The target is a putative RNA methylase from Enterobacterales, possibly a single domain of it.

Target sequence: MVAEDYANRLRKNLKKFEKWARQEGIECYRLYDADLPEYNVAVDRYADWVVVQEYAPPKTIDAHKARQRLFDIIAATIFGTGDCAKQTGAENP

Starting nanobody, numbered sequentially: DVQLVESGGGLVNPGGSLRLSCAASGRSISNDLMGWFRQAPGKEREFVVAIYSGGTRTDAVSLEGRFTISRDNAKNTVYLQINSLRPEDTAVYYCASARVYSGGGYVVPPGADYWGQGTLVTVSS

In silico complex, binder last:
Amino acid sequence: MVAEDYANRLRKNLKKFEKWARQEGIECYRLYDADLPEYNVAVDRYADWVVVQEYAPPKTIDAHKARQRLFDIIAATIFGTGDCAKQTGAENP
Amino acid sequence: DVQLVESGGGLVNPGGSLRLSCAASGRSISNDLMGWFRQAPGKEREFVVAIYSGGTRTDAVSLEGRFTISRDNAKNTVYLQINSLRPEDTAVYYCASARVYSGGGYVVPPGADYWGQGTLVTVSS
């Protein structure tokens, strides 16, 4: 997966916070905050939704490259963590 | 409610090409993020490619650009073109959709909203 490092960090953060949030009754928290230099976003969980906000990119980055990176992040957020967050009827051994 | 139906799978020779289709019904998927996944026997489901409503694509780097997603919004359909097929590409291929809301940021679900039933691709050894 493109953005595999991001997806791995997001999964690690999710596992770290999921138990604590459930035990404390917390449904809204920061899941990822620019943890990796290349993936400069804030990711917040709001119950069954996730909000991704991009920090301002460096002024020298190409606009097409920045947009591609953001799309890679969005796809990895939905698809790279989906099996952990939402499982509906398909069984994965 | 969206139903996704994959088709176009079958038996192919190594080095060949195949085009899979994912026809959607129930509502328009033109504003959805659409993706293809695959699951080989005894392995976990893995990401292949995705396409955003604006046409931007992302793919699995390990697949070396052999997999190309496209969409035809008039037919409410997405496609997966698979080139230079190898025996390790043998898998059930799934189509998936997720709604993405945008404004001052992006609001996304933690996983795909809908999945198809899959279509089997077998690459002979």
């Amino acid at each position: 997966m493109v953005a595999e490092d991001y997806a791995n960090r997001l999964r690690k953060n999710l596992k770290k916070f999921e138990k604590w949030a459930r035990q404390e009754g917390i449904e809204c928290y920061r899941l990822y905050d620019a943890d990796l230099p290349e993936y400069n976003v804030a990711v917040d969980r709001y119950a069954d939704w996730v909000v991704v906000q991009e920090y301002a990119p460096p002024k020298t980055i190409d606009a097409h490259k920045a947009r591609q990176r953001l799309f890679d992040i969005i796809a990895a957020t939905i698809f790279g963590t989906g099996d952990c967050a939402k499982q509906t009827g398909a069984e994965n051994p | 409610d969206v139903q996704l139906v994959e088709s176009g799978g079958g038996l192919v020779n190594p080095g060949g090409s195949l085009r899979l289709s994912c026809a959607a019904s129930g509502r328009s998927i033109s504003n959805d993020l659409m993706g293809w996944f695959r699951q080989a026997p005894g392995k976990e489901r893995e990401f292949v490619v995705a396409i955003y409503s604006g046409g931007t694509r992302t793919d699995a780097v390990s697949l070396e650009g052999r997999f190309t997603i496209s969409r035809d919004n008039a037919k409410n359909t997405v496609y997966l073109q698979i080139n230079s097929l190898r025996p390790e590409d043998t898998a059930v291929y799934y189509c998936a959709s997720a709604r993405v809301y945008s404004g001052g940021g992006y609001v996304v679900p933690p996983g795909a909203d809908y999945w198809g039933q899959g279509t089997l691709v077998t690459v002979s050894s």

All structures and outcomes described here are computational predictions, not measurements.

## Variant 1

The binder carries p.Thr58Ser in CDR2 and p.Pro109Gly in CDR3. Thr58 hydrogen-bonds to target Asp72, and Pro109 rests on target Trp49 and Ile78. The pair is expected to weaken the complex, so the starting design remains the template. No reliable pose emerges. Both changes remove nonpolar surface and add flexibility, which may loosen the fit.

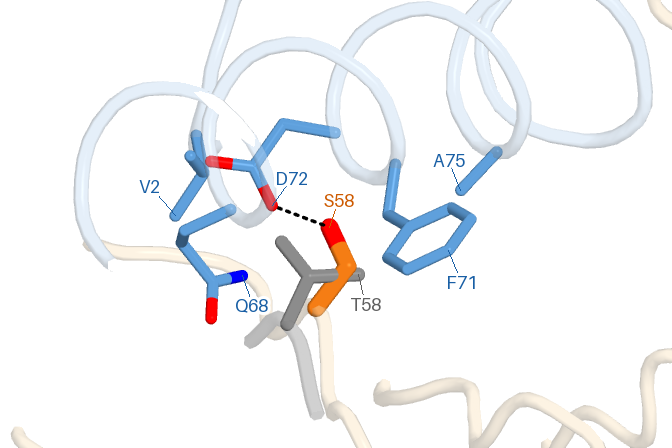
p.Thr58Ser near target Phe71 and Asp72, with the old side chain gray, the new one orange and target residues blue. Throughout, dashed lines are the polar contacts of just the one model drawn; the text goes by what most predictions agree on, which may be fewer bonds.

## Variant 2

Here p.Thr58Met replaces the partner of target Asp72, and p.Val108Trp replaces a CDR3 valine that pairs with the backbone of target Val50 and touches Val50 and Ile78. This variant is predicted to bind far worse. Its placement is uncertain, but methionine lacks the hydroxyl, and tryptophan may crowd the backbone pairing.

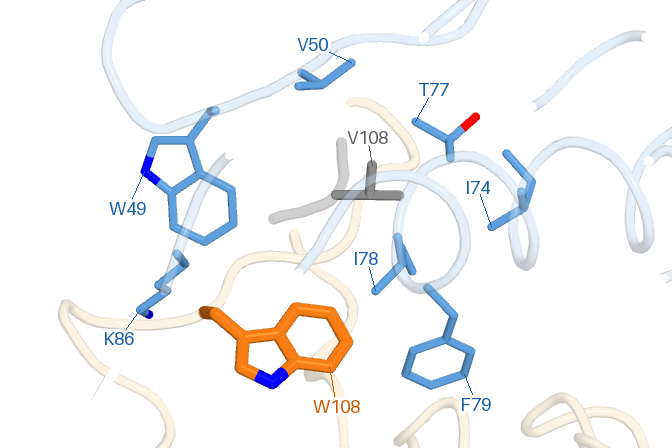
p.Val108Trp, laid onto the template pose, near target Trp49, Val50 and Ile78.

## Variant 3

The changes are p.Pro109Ile and p.Gly111Arg, both in CDR3. Pro109 contacts target Trp49 and Ile78, while Gly111 forms a backbone hydrogen bond with Ile78. Predicted affinity goes down. The binding mode is unresolved, though arginine may fit poorly where the two backbones meet.

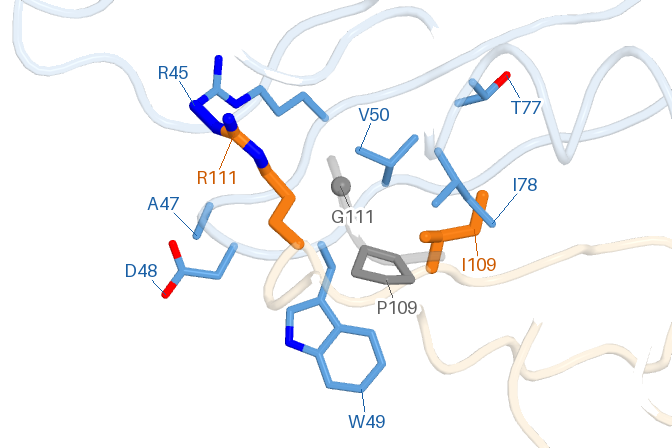
p.Pro109Ile and p.Gly111Arg near target Asp48, Trp49 and Ile78.

## Variant 4

This variant combines p.Tyr52Lys in CDR2 with p.Asp113Tyr in CDR3. Tyr52 lies against target Phe71, and Asp113 forms a salt bridge with target Lys86. In the model, the pair appears to impair binding severely. No dependable pose results. Placing a charge beside a nonpolar ring and removing the salt bridge could each contribute.

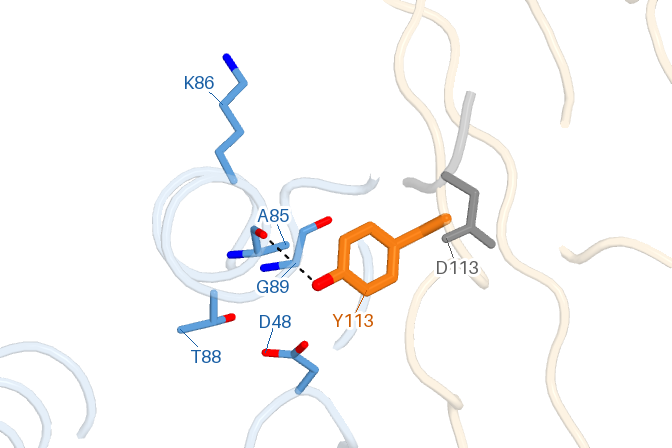
p.Asp113Tyr near target Ala85 and Lys86.

## Variant 5

The binder is changed by p.Tyr52Trp and p.Tyr101Leu, replacing the rings that meet target Phe71 and, from CDR3, target Trp49. The predicted consequence is weaker binding. The new contacts cannot be assigned. Tryptophan may be too bulky at 52, or leucine may cover Trp49 less well.

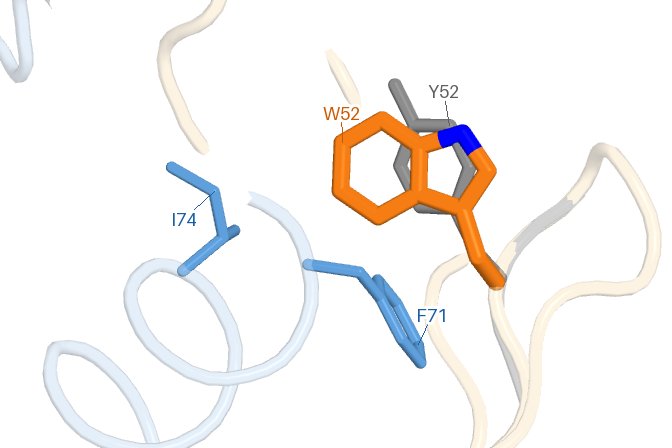
p.Tyr52Trp, laid onto the template pose, near target Phe71 and Ile74.

## Variant 6

Two aspartates enter, through p.Ala50Asp in CDR2 and p.Gly105Asp in CDR3. Ala50 contacts target Phe79, whereas Gly105 only grazes target Val52 and Gln53. Relative to the template, computed affinity falls. The pose is uncertain, but burying a carboxylate against Phe79 would probably be costly.

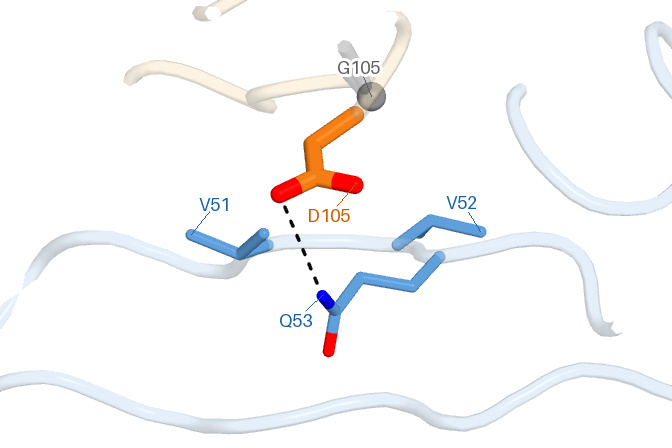
p.Gly105Asp near target Val51, Val52 and Gln53.

## Variant 7

The changes are p.Leu33Phe in CDR1 and p.Tyr52Pro. Leu33 sits against target Ala75 and Phe79, and Tyr52 against Phe71 on the same helical face. Together they are expected to weaken the complex. No trustworthy arrangement is found. Phenylalanine may overfill its site, and proline may distort CDR2.

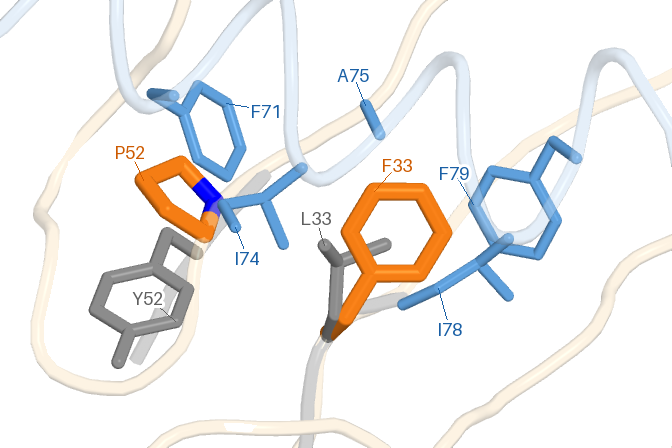
p.Leu33Phe and p.Tyr52Pro, laid onto the template pose, near target Phe71, Ala75 and Phe79.

## Variant 8

Adjacent CDR3 prolines are replaced through p.Pro109Gly and p.Pro110Leu. The first touches target Trp49 and Ile78, and the second target Asp48. This variant is predicted to bind far better and becomes the template.

Gly109 makes only faint contact, but Leu110 reaches target Leu14, Val50 and Thr81. Binder Leu33 gains target Ile78, while binder Val108 loses its packing against Val50. The leucine probably fills a largely nonpolar pocket, with glycine letting the loop adjust. Glycine at 109 does not guarantee a gain, since variant 1 also contains it.

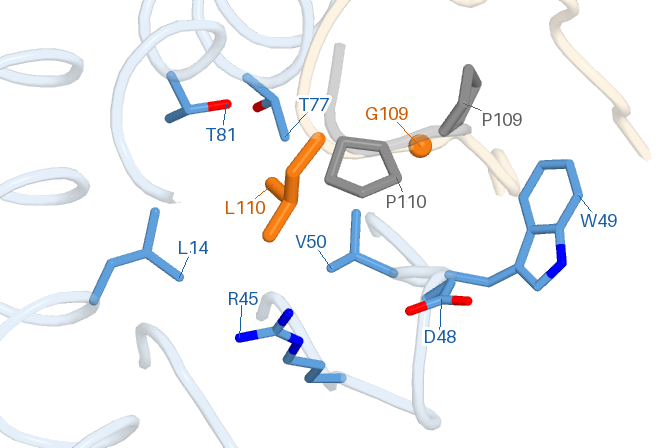
p.Pro110Leu and p.Pro109Gly near target Leu14, Trp49, Val50 and Thr81.

## Variant 9

Next come p.Tyr101Arg and p.Leu110Asn. Tyr101 rests on target Trp49, and Leu110 on target Leu14, Val50 and Thr81. Predicted affinity drops sharply, and neither change is kept. With no settled pose, a plausible explanation is that polar side chains serve these hydrophobic surfaces poorly.

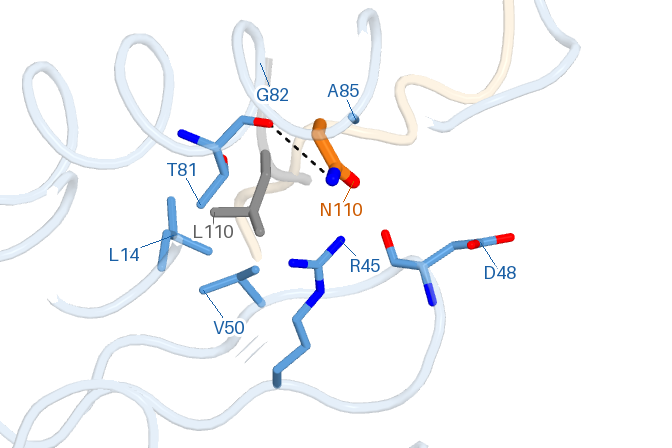
p.Leu110Asn near target Leu14, Val50 and Thr81.

## Variant 10

This variant pairs p.Tyr52Arg with p.Leu110Met. In the current template, Tyr52 contacts target Phe71, Ile74 and Ala75 and hydrogen-bonds to the backbone of Phe71 and Ala75. Leu110 occupies the site by target Leu14. The pair appears to impair modelled binding greatly. The pose is unresolved. Arginine puts charge on a nonpolar face, and methionine may not reproduce leucine's branched shape.

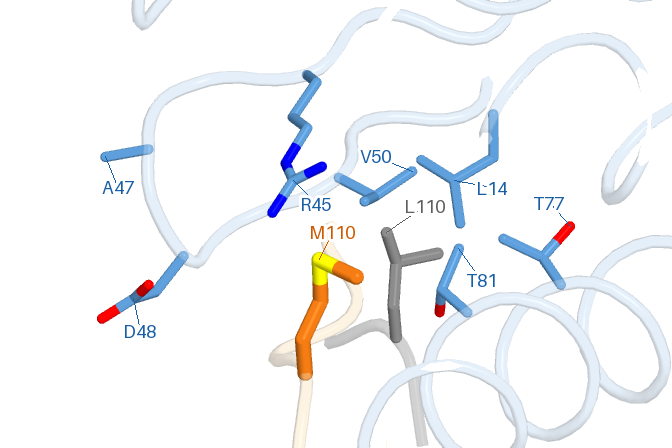
p.Leu110Met near target Leu14, Val50 and Thr81.

## Variant 11

The binder is changed by p.Leu33Val and, in CDR3, p.Ala112Ile. Leu33 touches target Ala75, Ile78 and Phe79, and Ala112 also meets Phe79. A large loss of binding is predicted to follow.

Val33 exchanges Ala75 for Phe71, Ile112 still contacts only Phe79, and binder Leu110 loses target Leu14. Altered side-chain sizes around Phe79 may unseat CDR3 from the pocket.

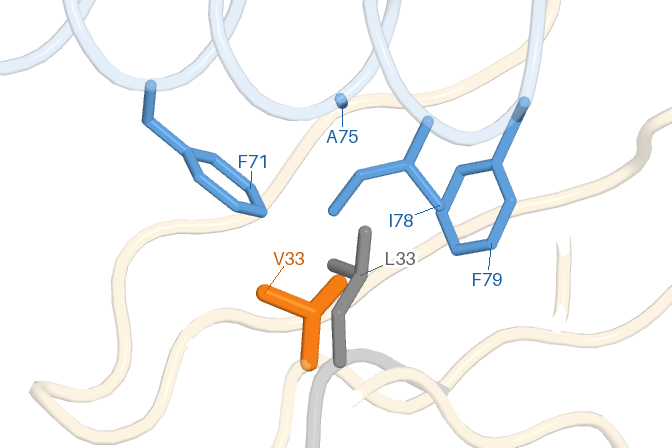
p.Leu33Val near target Phe71, Ala75, Ile78 and Phe79.

## Variant 12

Larger rings enter through p.Thr56Tyr in CDR2 and p.Ala96Trp at the base of CDR3. Thr56 contacts target Phe71, and Ala96 just brushes target Phe79. Computed affinity falls relative to the template.

The binder shifts. Tyr56 hydrogen-bonds to target His64 and lies against His64 and Arg67, while Trp96 meets target Phe71, Ile74 and Ile78. Binder Phe37, Phe47 and Ala50 gain Phe71, but binder Leu33 loses Ala75, Ile78 and Phe79. The new contacts apparently do not repay the displacement.

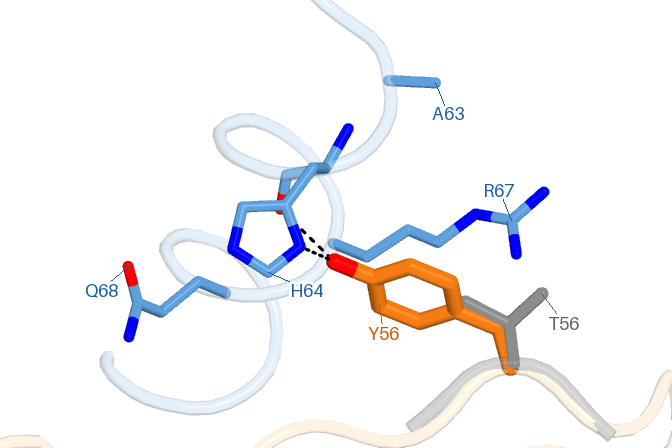
p.Thr56Tyr near target His64 and Arg67, with the old binder laid onto the new pose.

## Variant 13

The changes are p.Tyr52Ser and, in CDR3, p.Gly104Asp. Tyr52 spans target Phe71, Ile74 and Ala75 and makes hydrogen bonds to their helix's backbone, while Gly104 skims target Gln53. The pair is expected to strengthen the complex, and both changes enter the template.

Ser52 retains only Phe71, Asp104 remains marginal at Gln53, and binder Leu33 loses target Ile78. These contacts do not explain the gain, and neither change can be credited alone.

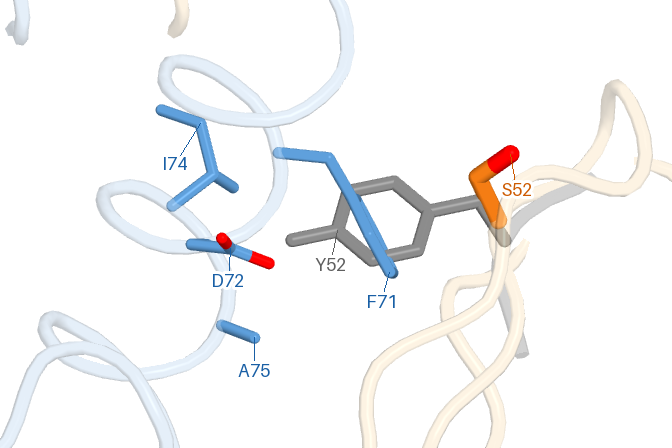
p.Tyr52Ser near target Phe71, Ile74 and Ala75.

## Variant 14

Here p.Thr58Pro accompanies p.Leu110Ser. Thr58 touches target Phe71 and hydrogen-bonds to Asp72, and Leu110 now contacts target Leu14, Val50 and Ala85. This variant is predicted to bind much worse. No credible pose is obtained. Proline lacks the hydroxyl, and serine probably leaves the pocket underfilled.

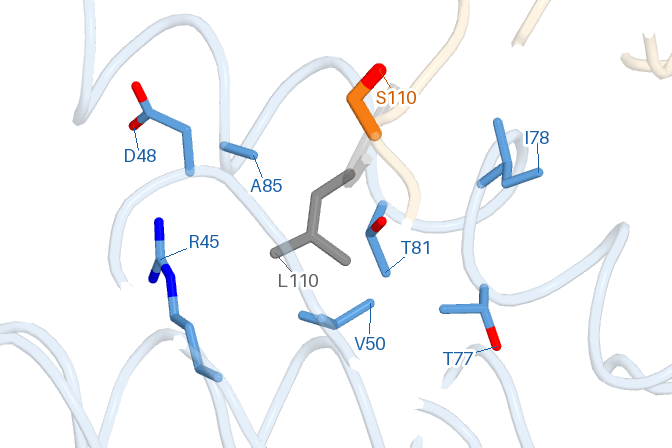
p.Leu110Ser, laid onto the template pose, near target Val50, Thr81 and Ala85.

## Variant 15

The CDR3 loop receives p.Gly109Ala and p.Leu110Pro. Gly109 lightly touches target Asp48, Trp49, Thr77 and Ile78, and Leu110 sits among target Leu14, Val50 and Ala85. Predicted affinity goes down steeply.

The pose moves. Ala109 pairs with the Val50 backbone and contacts Ile78, while Pro110 meets only Trp49. Despite some new contacts elsewhere, binder Phe47, Val61 and Ala98 lose target Met1, Val2 and Ile78, respectively. A stiffer loop and a vacated pocket are likely causes, consistent with variant 8.

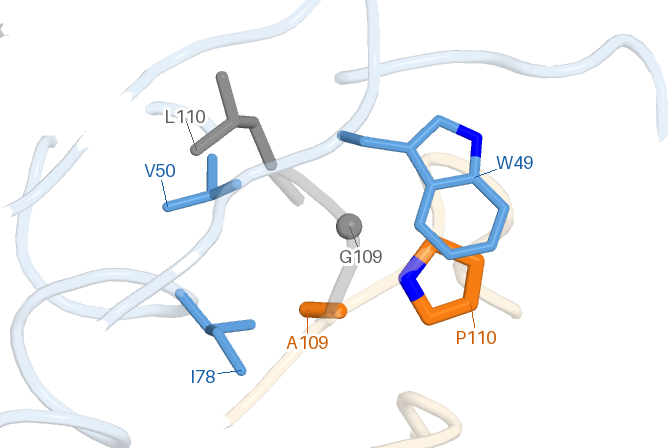
p.Leu110Pro and p.Gly109Ala near target Trp49, Val50 and Ile78, with the old binder laid onto the new pose.

## Variant 16

This variant carries p.Thr58Leu and, in CDR3, p.Ala98Val. Thr58 engages target Phe71 and Asp72, and Ala98 abuts target Ile78. The pair appears to impair predicted binding markedly. The arrangement is uncertain. Leucine cannot hydrogen-bond to Asp72 through its side chain, and valine may crowd Ile78.

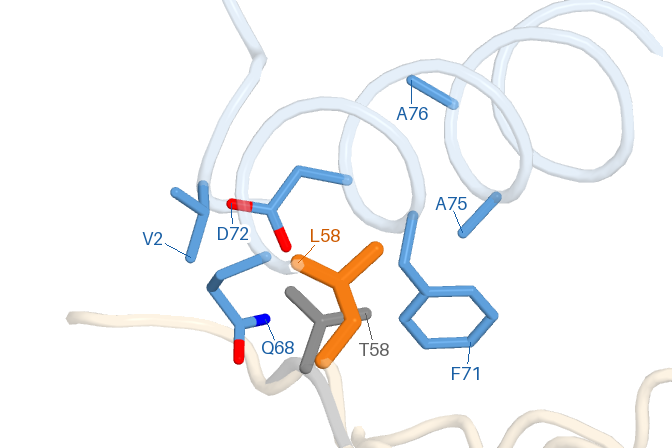
p.Thr58Leu, laid onto the template pose, near target Phe71 and Asp72.

## Variant 17

The binder is changed by p.Gly35Arg in CDR1 and p.Leu110Met. Gly35 makes slight contact with target Phe79, and Leu110 nestles against target Leu14, Val50 and Ala85. The computed result is much weaker binding, and the template stands. No reliable pose is found. Arginine may lack room beside Phe79, so methionine's share, as in variant 10, is unknown.

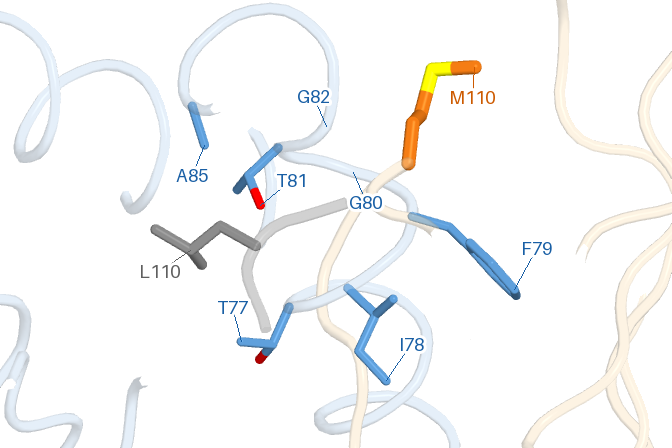
p.Leu110Met, laid onto the template pose, near target Thr81, Gly82 and Ala85.

## Final design

The best design is variant 13, which carries p.Tyr52Ser, p.Gly104Asp, p.Pro109Gly and p.Pro110Leu. It is predicted to bind far better than the starting nanobody, with a confidently modelled interface.

Final sequence: DVQLVESGGGLVNPGGSLRLSCAASGRSISNDLMGWFRQAPGKEREFVVAISSGGTRTDAVSLEGRFTISRDNAKNTVYLQINSLRPEDTAVYYCASARVYSGDGYVVGLGADYWGQGTLVTVSS

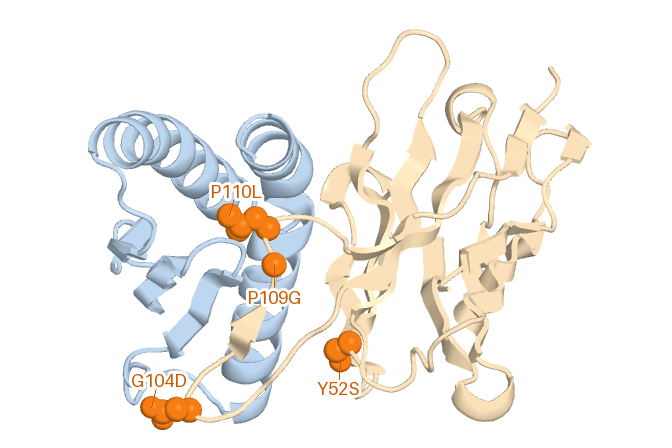
The final complex, with the target pale blue, the binder pale orange and side chains that differ from the start shown as orange spheres.

## What the predictions favor

Because every variant combines two changes, preferences at single positions are inferences. The predictions favor a binder that covers the target's nonpolar helical face while pairing with its exposed strand. Binder Leu33, Ala50, Ala112 and framework Phe37 and Phe47 surround target Phe79, and binder Ala98 meets Ile78. Binder Tyr106 and Val108 form backbone hydrogen bonds with target Val52 and Val50, and Gly111 forms one with Ile78. Binder Arg99, Tyr101 and Val107 cover target Trp49.

The largest predicted gain comes with a flexible glycine at binder position 109 and a branched, hydrophobic leucine at 110 that reaches target Leu14, Val50 and Ala85. Position 58 appears to suit threonine, which offers a hydroxyl to target Asp72 and packs against Phe71; all variants replacing it fare worse. Position 52 accepts a small, neutral serine, at least alongside Asp104.

The predictions argue against added bulk or charge around target Phe79 and Ile78, positive charge at binder position 52, and polar residues or proline at 110. They also disfavor gaining contacts at the expense of the established pose.